Side-chain replacements at the interface between an Fv and an acyl carrier protein

The target is an acyl carrier protein from Cohaesibacter, possibly one domain of it: MTELNDISLEALIRWMKLHLATVLGEPVEQIATDACLSDFDLDSIDAVTMAFEMEERFGIPVNPETFMEGDLQIGQIAATISQG
The starting Fv, with VH and VL each numbered sequentially from its own first residue: VH: DVQLQESGPSLVKPSQTLSLTCSVTGDSITAGRWSWIRKFPGNRLEYMGYVDYRGKTSYNPSLKSRISITRDTSKNQYYLDLNSVTTEDTATYYCANGNLDYWGQGTLVTVSA VL: DIVLTQSPATLSVTPGNSVSLSCRASQSVSFSLHWYQQKSHESPRLLIKYAIFRESGIPSRFRGRGRGTRFRLSINSVETEDFGMYFCQQNRGDPYTFGGGTKLEIK

Predicted structure:
């Protein structure tokens, strides 16, 4: 199993918060780690864009459907992605 | 540097309402979820519920008819009301943030006649 | 409710030896399983979040592993300050639940 020690859980969470804040036009302080993505009313284009940009930024595969499961929190998504 | 502190009575009579306050400093309760947890004698922990940044709540079904969690964002405080208490509600009550990485010191509440 | 079953209930160990604590979930919680330490008269302290990530300030002798329904917390070379209660906690399903705990005590 490839270790992802170079990809910090904290870096993934920070990136997700900043990306969502930008997409939503909200202050980043409004985007909590325990917030569910369903709270943000993202469309499918937003989800695909987020997955693509995260994959480019961190060099890891990201399935856009991961962002469309509305009961997952930001921290849970980041933990899942960080562990492959 | 988030800090949470519980306050309220340490003794409540059966059938009364247990009311506690959590005072939060170092973070705003206008983001995230804000929780109440209790620990019974014998070291059993029970998650009671939360209030979130929108003012929406989620309660443990075991407490749903008796529990109310509210907040006052102007005071950066949130509250627990547990109605119709019995001796089985004797526990140490904790407030904590939504990720449960910051906890208050806990307050023992005894329900006794 | 998702039931978390911790074993053993009590674990007696001589300082310097290593131990492993178990937490089993009644259904998958993916990586949403967290470990807490609680010493007498203290609040719970987060040790490991999301199964494997040590919280800031937690010594490297604490290591978490697992996913889904089976999780373990290892403590290599137990120190005297490590004695106390250990709880697992899940936040994948509502309500959040805790395991029944493992008491780590001196042998």
């Amino acid at each position: 199993m490839t270790e992802l020690n170079d990809i910090s859980l904290e870096a993934l969470i920070r990136w997700m918060k900043l990306h969502l804040a930008t997409v939503l036009g909200e202050p980043v302080e409004q985007i909590a780690t325990d917030a569910c993505l369903s709270d943000f009313d993202l469309d499918s284009i937003d989800a695909v864009t987020m997955a693509f940009e995260m994959e480019e930024r961190f060099g890891i595969p990201v399935n856009p459907e991961t962002f469309m499961e509305g009961d997952l929190q930001i921290g849970q998504i980041a933990a899942t992605i960080s562990q492959g | 540097d988030v800090q949470l502190q519980e306050s309220g009575p340490s003794l409540v009579k059966p059938s009364q309402t247990l009311s506690l306050t959590c005072s939060v400093t170092g973070d705003s309760i206008t983001a995230g979820r804000w929780s109440w947890i209790r620990k019974f004698p014998g070291n059993r922990l029970e998650y009671m519920g939360y209030v979130d940044y929108r003012g929406k709540t989620s309660y443990n079904p075991s407490l749903k008819s008796r529990i109310s969690i509210t907040r006052d964002t102007s005071k950066n405080q949130y509250y627990l009301d547990l109605n119709s208490v019995t001796t089985e509600d004797t526990a140490t009550y904790y407030c904590a943030n939504g990720n449960l990485d910051y906890w208050g010191q806990g307050t023992l509440v005894t329900v006794s006649a | 409710d998702i039931v978390l079953t911790q074993s053993p209930a009590t674990l007696s160990v001589t300082p310097g030896n290593s131990v492993s604590l178990s937490c089993r979930a009644s259904q998958s919680v993916s990586f949403s399983l967290h470990w807490y330490q609680q010493k007498s008269h203290e609040s719970p302290r987060l040790l490991i979040k999301y199964a494997i990530f040590r919280e800031s300030g937690i010594p490297s002798r604490f290591r978490g592993r697992g996913r889904g329904t089976r999780f373990r917390l290892s403590i290599n070379s137990v120190e005297t300050e490590d004695f106390g209660m250990y709880f697992c906690q899940q936040n994948r399903g509502d309500p959040y639940t805790f395991g029944g705990g493992t008491k780590l005590e001196i042998k």
Every structure and binding effect described here is computed, not measured in a laboratory.

Step 1 makes the replacements S30Y/S32T/N91E in VL. In the starting design, Ser30 (CDR-L1) lies near the target's Thr80 with little contact, Ser32 (CDR-L1) hydrogen-bonds to Gln76, and Asn91 (CDR-L3) reaches Gln76 through its backbone. What happens to binding?

Prediction: the variant is a much poorer predicted binder, and the starting design remains the running best. The model finds no reliable placement, so no new contacts can be read. Glutamate's negative charge may suit this acidic target badly, but the three replacements are not separated.

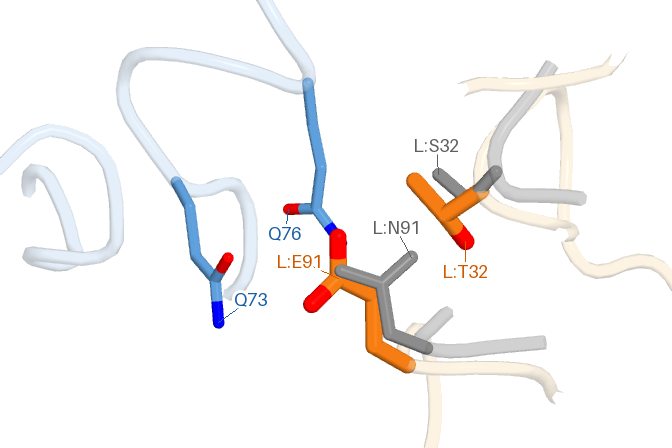
Close-up of VL S32T/N91E with the target's Gln73 and Gln76, the old side chains in gray, the new ones in orange and the target's residues in blue. Each close-up shows one of several predicted models, with close polar atoms joined by dashes; the discussion ignores those that don't recur across predictions.

Step 2 makes G32S/G98W in VH. Gly32 (CDR-H1) lightly touches the target's Ala32 and Asp34; Gly98 (CDR-H3) lightly touches Asp34. Is there room for larger side chains?

Prediction: the pair is predicted to be severely damaging, and the running best is unchanged. Again the modelled complex is too uncertain to show contacts. Added bulk close to the target is a likely cause, though the pair does not show which glycine matters more.

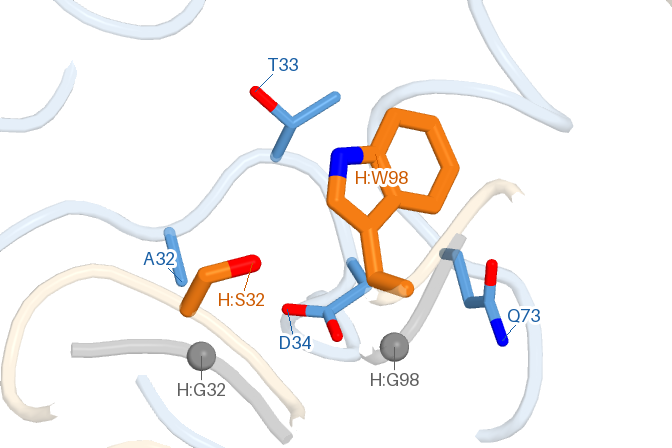
Close-up of VH G32S/G98W with the target's Ala32, Thr33, Asp34 and Gln73.

Step 3 makes S30N/I52Q in VL. Ser30 has slight contact with the target's Thr80, while Ile52 (CDR-L2) packs against Gln83. How do two larger or more polar side chains fare?

Prediction: this variant is superior by the score and becomes the running best, carrying both replacements forward. Asn30 now hydrogen-bonds to Thr80, and Gln52 hydrogen-bonds to Gln83 while still packing on it. The added polar contacts probably help, but the two contributions cannot be divided.

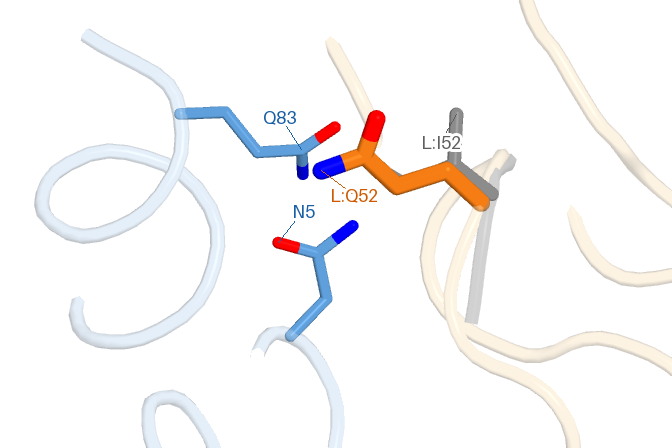
Close-up of VL I52Q with the target's Asn5 and Gln83.

Step 4 combines VH R33G with VL S32V. Arg33 (CDR-H1) packs on the target's Asp34 and hydrogen-bonds to it through its backbone; Ser32 now has slight contact with Gln76. Can the interface do without both original side chains?

Prediction: it is a far poorer predicted binder, so both replacements are dropped. No dependable pose emerges. Losing a positive side chain beside an aspartate is a plausible cause, although S32V may contribute too.

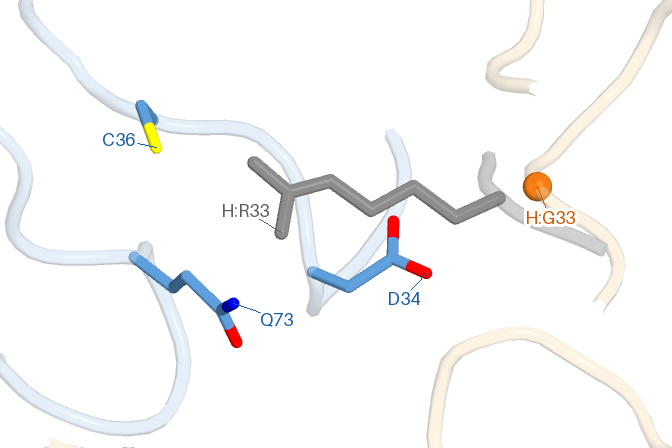
Close-up of VH R33G, laid onto the earlier design's pose, with the target's Asp34, Cys36 and Gln73.

Step 5 makes one replacement, G98Q in VH. Gly98 still has light contact with the target's Asp34. Does a polar side chain fit here?

Prediction: G98Q is predicted to be strongly damaging, and the running best stands. The computed placement is not trustworthy enough to give contacts. Since this replacement is alone, the loss belongs to it; the size of glutamine is the likely problem.

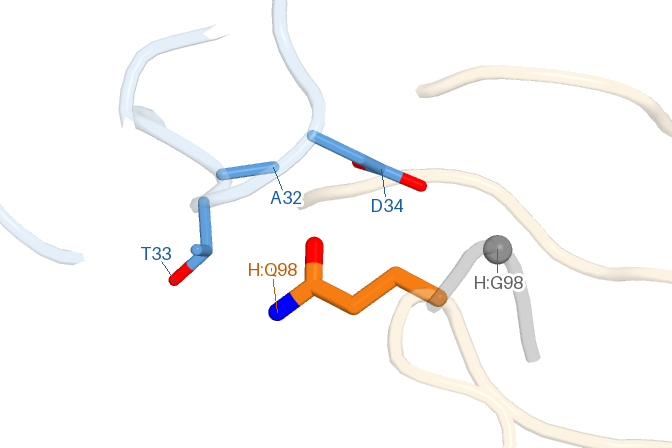
Close-up of VH G98Q with the target's Ala32, Thr33 and Asp34.

Step 6 pairs VH R33L with VL N30D. Arg33 packs on the target's Asp34 and bonds to it through its backbone; Asn30 hydrogen-bonds to Thr80. What if one positive charge goes and one negative charge arrives?

Prediction: the variant is much inferior by the score and is not kept. Yet Leu33 retains the packing and the backbone bond, and Asp30 still hydrogen-bonds to Thr80. The listed contacts therefore do not explain the drop; the shift toward negative charge against an acidic target may.

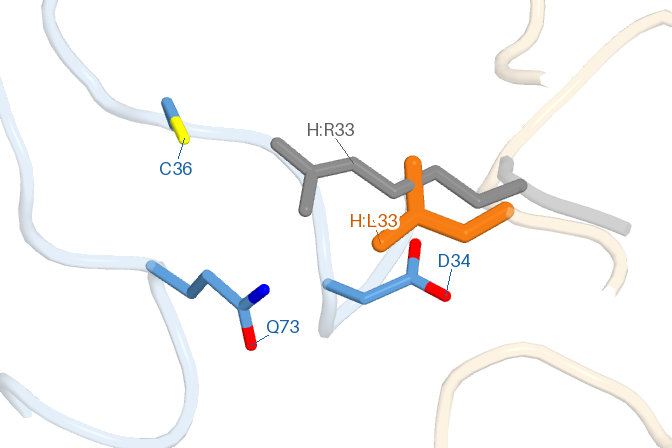
Close-up of VH R33L with the target's Asp34, Cys36 and Gln73.

Step 7 makes F31I/Q52I in VL. Phe31 (CDR-L1) packs on the target's Thr80 and Gln83, and Gln52 both packs on and hydrogen-bonds to Gln83. Do two isoleucines serve as well?

Prediction: they are predicted to be tolerated, with binding about level, so the running best keeps Phe31 and Gln52. Ile31 and Ile52 both pack on Gln83, but the bond from residue 52 is gone, as is Asn30's bond to Thr80. Phe53 gains packing on Ala79 and Ser82. Nonpolar gains may roughly offset polar losses.

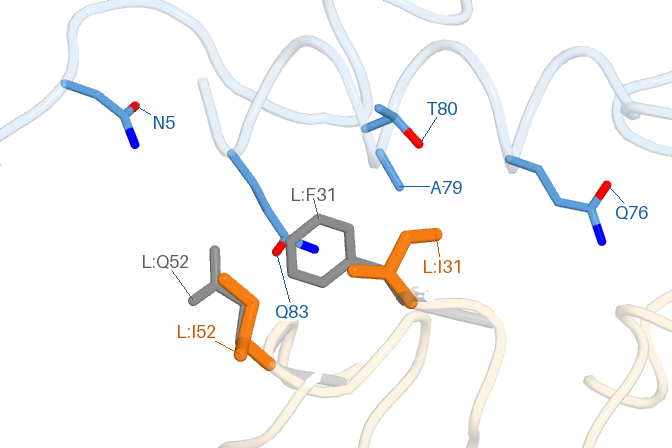
Close-up of VL F31I/Q52I with the target's Asn5, Gln76, Ala79, Thr80 and Gln83.

Step 8 makes F31I/Q52I/F53I in VL, from the same running best. Phe31 and Gln52 have the contacts just described, and Phe53 (CDR-L2) packs on the target's Leu9 and Gln83. What does a third isoleucine change?

Prediction: the triple variant is a better predicted binder and becomes the running best, with all three replacements carried forward. Ile31 packs on Ala79 and Gln83, Ile52 on Gln83, and Ile53 on Leu9; Asn30 loses its bond to Thr80. Comparison with step 7 credits F53I in this setting. The contact list does not show why, though a smaller nonpolar side chain may simply fit better.

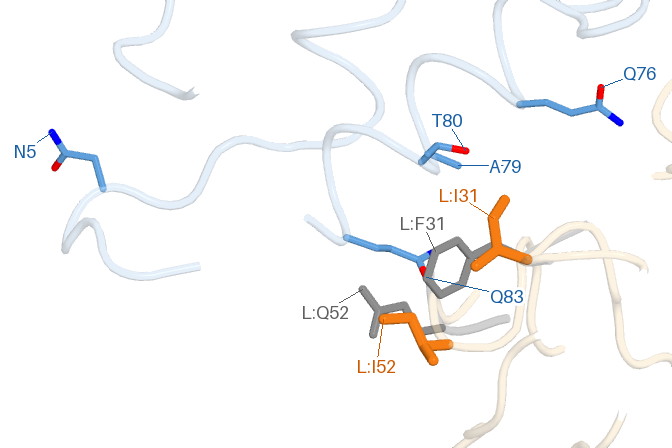
Close-up of VL F31I/Q52I, from the variant that also carries F53I, with the target's Asn5, Gln76, Ala79, Thr80 and Gln83.

Step 9 makes R92S in VL. Arg92 (CDR-L3) forms a salt bridge with the target's Asp71 and packs on Leu72. Can a small polar residue stand in?

Prediction: R92S is a poorer predicted binder, and Arg92 stays. Ser92 has only marginal contact with Gln76, although Ile31 gains packing on Thr80. The lost charge pairing and packing probably outweigh that gain.

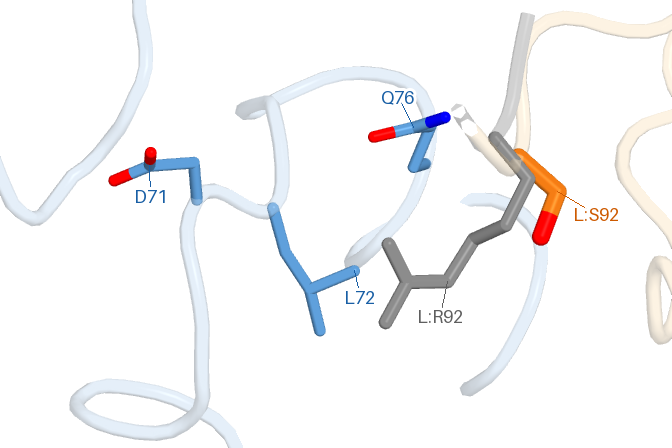
Close-up of VL R92S with the target's Asp71, Leu72 and Gln76.

Step 10 makes Y50M in VL. Tyr50 (CDR-L2) packs on the target's Leu9, Gly75, Gln76 and Ala79, and its backbone hydrogen-bonds to Gln83. Is methionine an adequate substitute?

Prediction: Y50M is predicted to be highly damaging, leaving the running best as it was. The model no longer settles on a convincing complex. Methionine is nonpolar but lacks the aromatic ring, which probably matters for covering this surface.

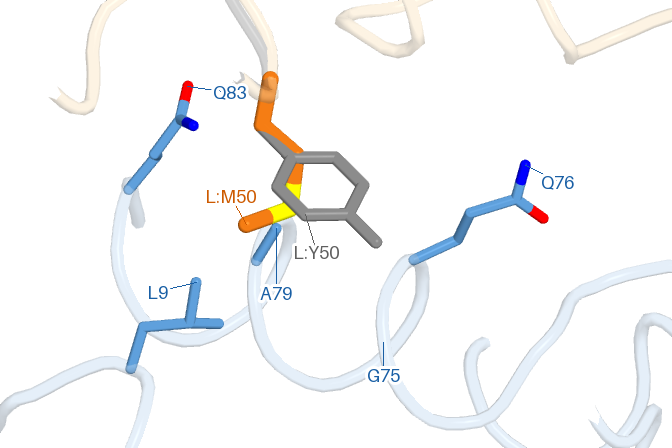
Close-up of VL Y50M, laid onto the earlier design's pose, with the target's Leu9, Gly75, Gln76, Ala79 and Gln83.

Step 11 combines VH G98A with VL I31L. Gly98 lightly touches the target's Asp34, and Ile31 packs on Ala79 and Gln83. Are such modest changes accepted?

Prediction: the pair is far inferior by the score, and neither replacement is retained. With no confident placement, contacts offer no explanation. Even a methyl group may crowd position 98, but I31L could share the blame.

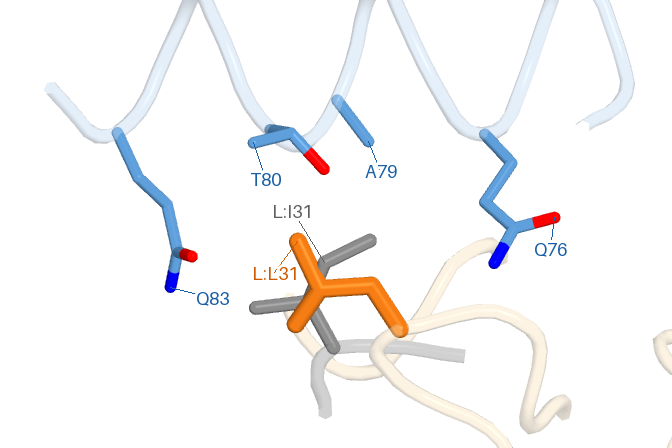
Close-up of VL I31L with the target's Gln76, Ala79, Thr80 and Gln83.

Step 12 makes G32E in VH. Gly32 sits in light contact with the target's Ala32 and Asp34. How does a charged side chain behave there?

Prediction: G32E is a much poorer predicted binder, and Gly32 remains. Glu32 brings a negative charge close to Asp34, while Ile31 of VL gains packing on Thr80. Repulsion between like charges is the likely reason.

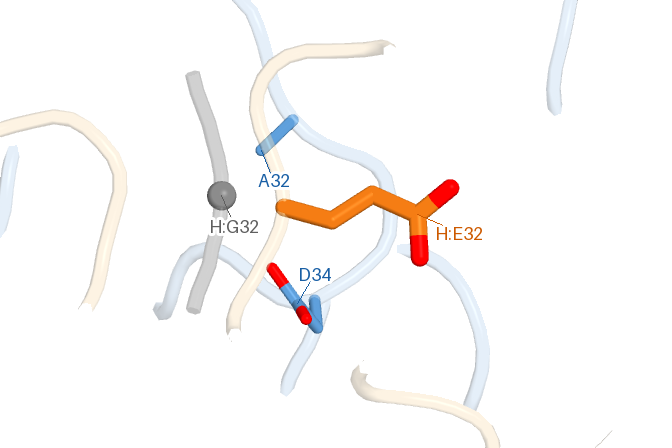
Close-up of VH G32E with the target's Ala32 and Asp34.

Step 13 combines VH R33N/N99A with VL I53V. Arg33 packs on the target's Asp34 and bonds to it through its backbone, Asn99 (CDR-H3) lightly touches Thr33, Asp34 and Gln73, and Ile53 packs on Leu9. Can all three be trimmed?

Prediction: the combination is predicted to be severely damaging and is set aside. No contacts can be assigned with confidence. Loss of the arginine's charge and of side-chain size may both matter, but the replacements are not tested apart.

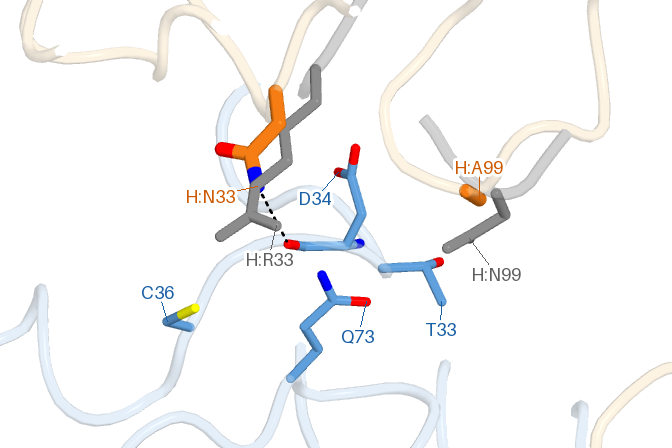
Close-up of VH R33N/N99A with the target's Thr33, Asp34, Cys36 and Gln73.

Step 14 makes N99L in VH. Asn99 makes light contact with the target's Thr33, Asp34 and Gln73. What does a nonpolar side chain do here?

Prediction: N99L is superior by the score and is carried into the new running best. Leu99 packs on Thr33 and Asp34. Fuller nonpolar contact probably accounts for the gain, which belongs to this replacement alone.

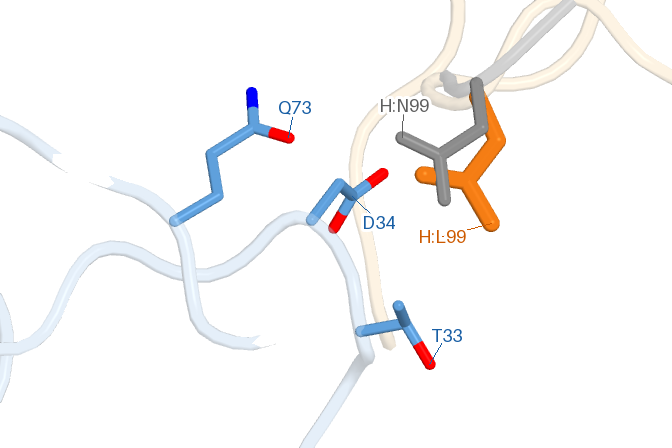
Close-up of VH N99L with the target's Thr33, Asp34 and Gln73.

Step 15 combines VH G98Y with VL S32Y/R92H. Gly98 lightly touches the target's Asp34, Ser32 hydrogen-bonds to Gln76, and Arg92 packs on Leu72. Do three ring-bearing side chains improve the fit?

Prediction: the variant is a far poorer predicted binder, so the running best is kept. Tyr98 packs on Asp34 and Gln73; Tyr32 packs on Leu72 and Gln76 and bonds to Thr80. Lys49 of VL gains a salt bridge with Glu10, but His92 has little contact with Gln76 and Asn91 loses a hydrogen bond to it. These contacts do not clearly explain so large a loss.

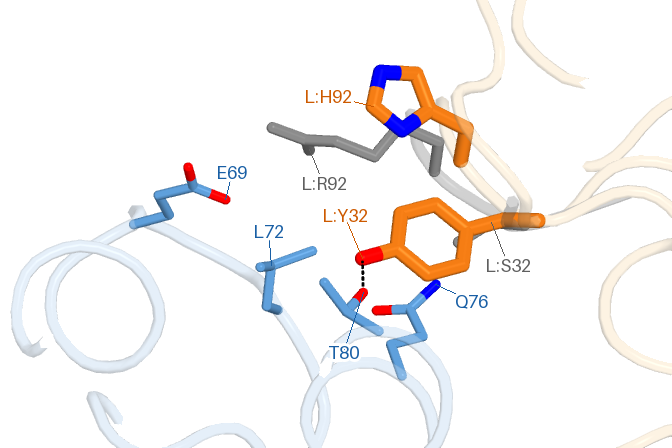
Close-up of VL S32Y/R92H with the target's Glu69, Leu72, Gln76 and Thr80.

Step 16 makes I31H in VL. Ile31 packs on the target's Ala79 and Gln83. Is a polar ring preferable?

Prediction: I31H is inferior by the score and is not adopted. His31 packs on Ala79, Thr80 and Gln83 and hydrogen-bonds to Gln83, but Ser32 loses its bond to Gln76. That loss, or the poorer match of a polar ring to a partly nonpolar site, may outweigh the gains.

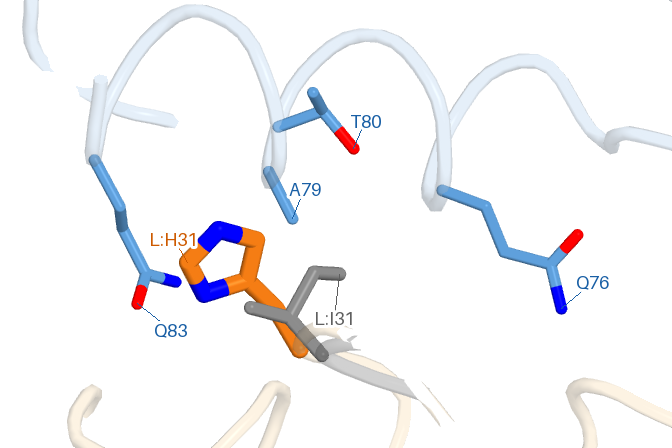
Close-up of VL I31H with the target's Gln76, Ala79, Thr80 and Gln83.

The overall best is the design from step 14, a far better predicted binder than the start. It differs by N99L in VH and S30N/F31I/F53I in VL; position 52 has returned to isoleucine. Its sequence is: VH: DVQLQESGPSLVKPSQTLSLTCSVTGDSITAGRWSWIRKFPGNRLEYMGYVDYRGKTSYNPSLKSRISITRDTSKNQYYLDLNSVTTEDTATYYCANGLLDYWGQGTLVTVSA VL: DIVLTQSPATLSVTPGNSVSLSCRASQSVNISLHWYQQKSHESPRLLIKYAIIRESGIPSRFRGRGRGTRFRLSINSVETEDFGMYFCQQNRGDPYTFGGGTKLEIK

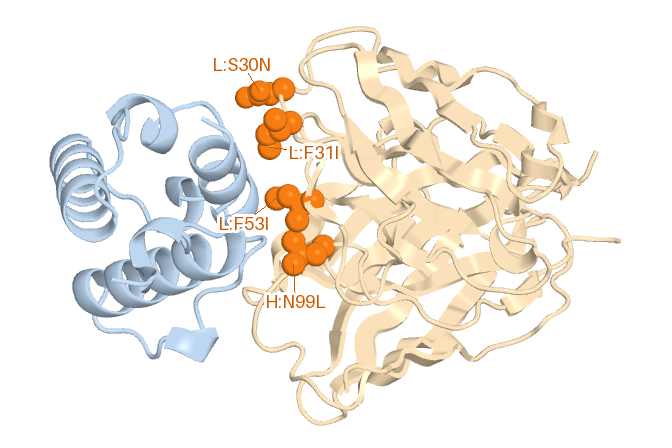
The whole final complex, with the target in pale blue, the binder in pale orange and the side chains that differ from the start as orange spheres.

What does this target want from a binder? On the VH side, the predictions favor positive charge facing its acidic residues. Arg54 pairs with Asp39 and was never varied; Arg33 contacts Asp34, and every variant replacing it fares much worse, though always alongside another replacement. Position 99 favors leucine. Positions 32 and 98 favor glycine: glutamate at 32 and glutamine at 98 are each strongly damaging alone, and every other residue tried there appears in a failing combination.

On the VL side, the predictions favor Tyr50 for broad packing and Arg92 for charge and contact with Leu72. Isoleucine suits position 31, where histidine is poorer, and position 53, where it improves on phenylalanine beside Ile31 and Ile52. Position 52 accepts glutamine or isoleucine in favorable combinations. Ser32 and Asn91 are best left in place, and Asn30 arrived with a gain, but the evidence for these three comes only from combined replacements. Above all, the predictions advise against adding negative charge near Asp34 or bulk at the two VH glycines, and against judging a variant by its contacts alone.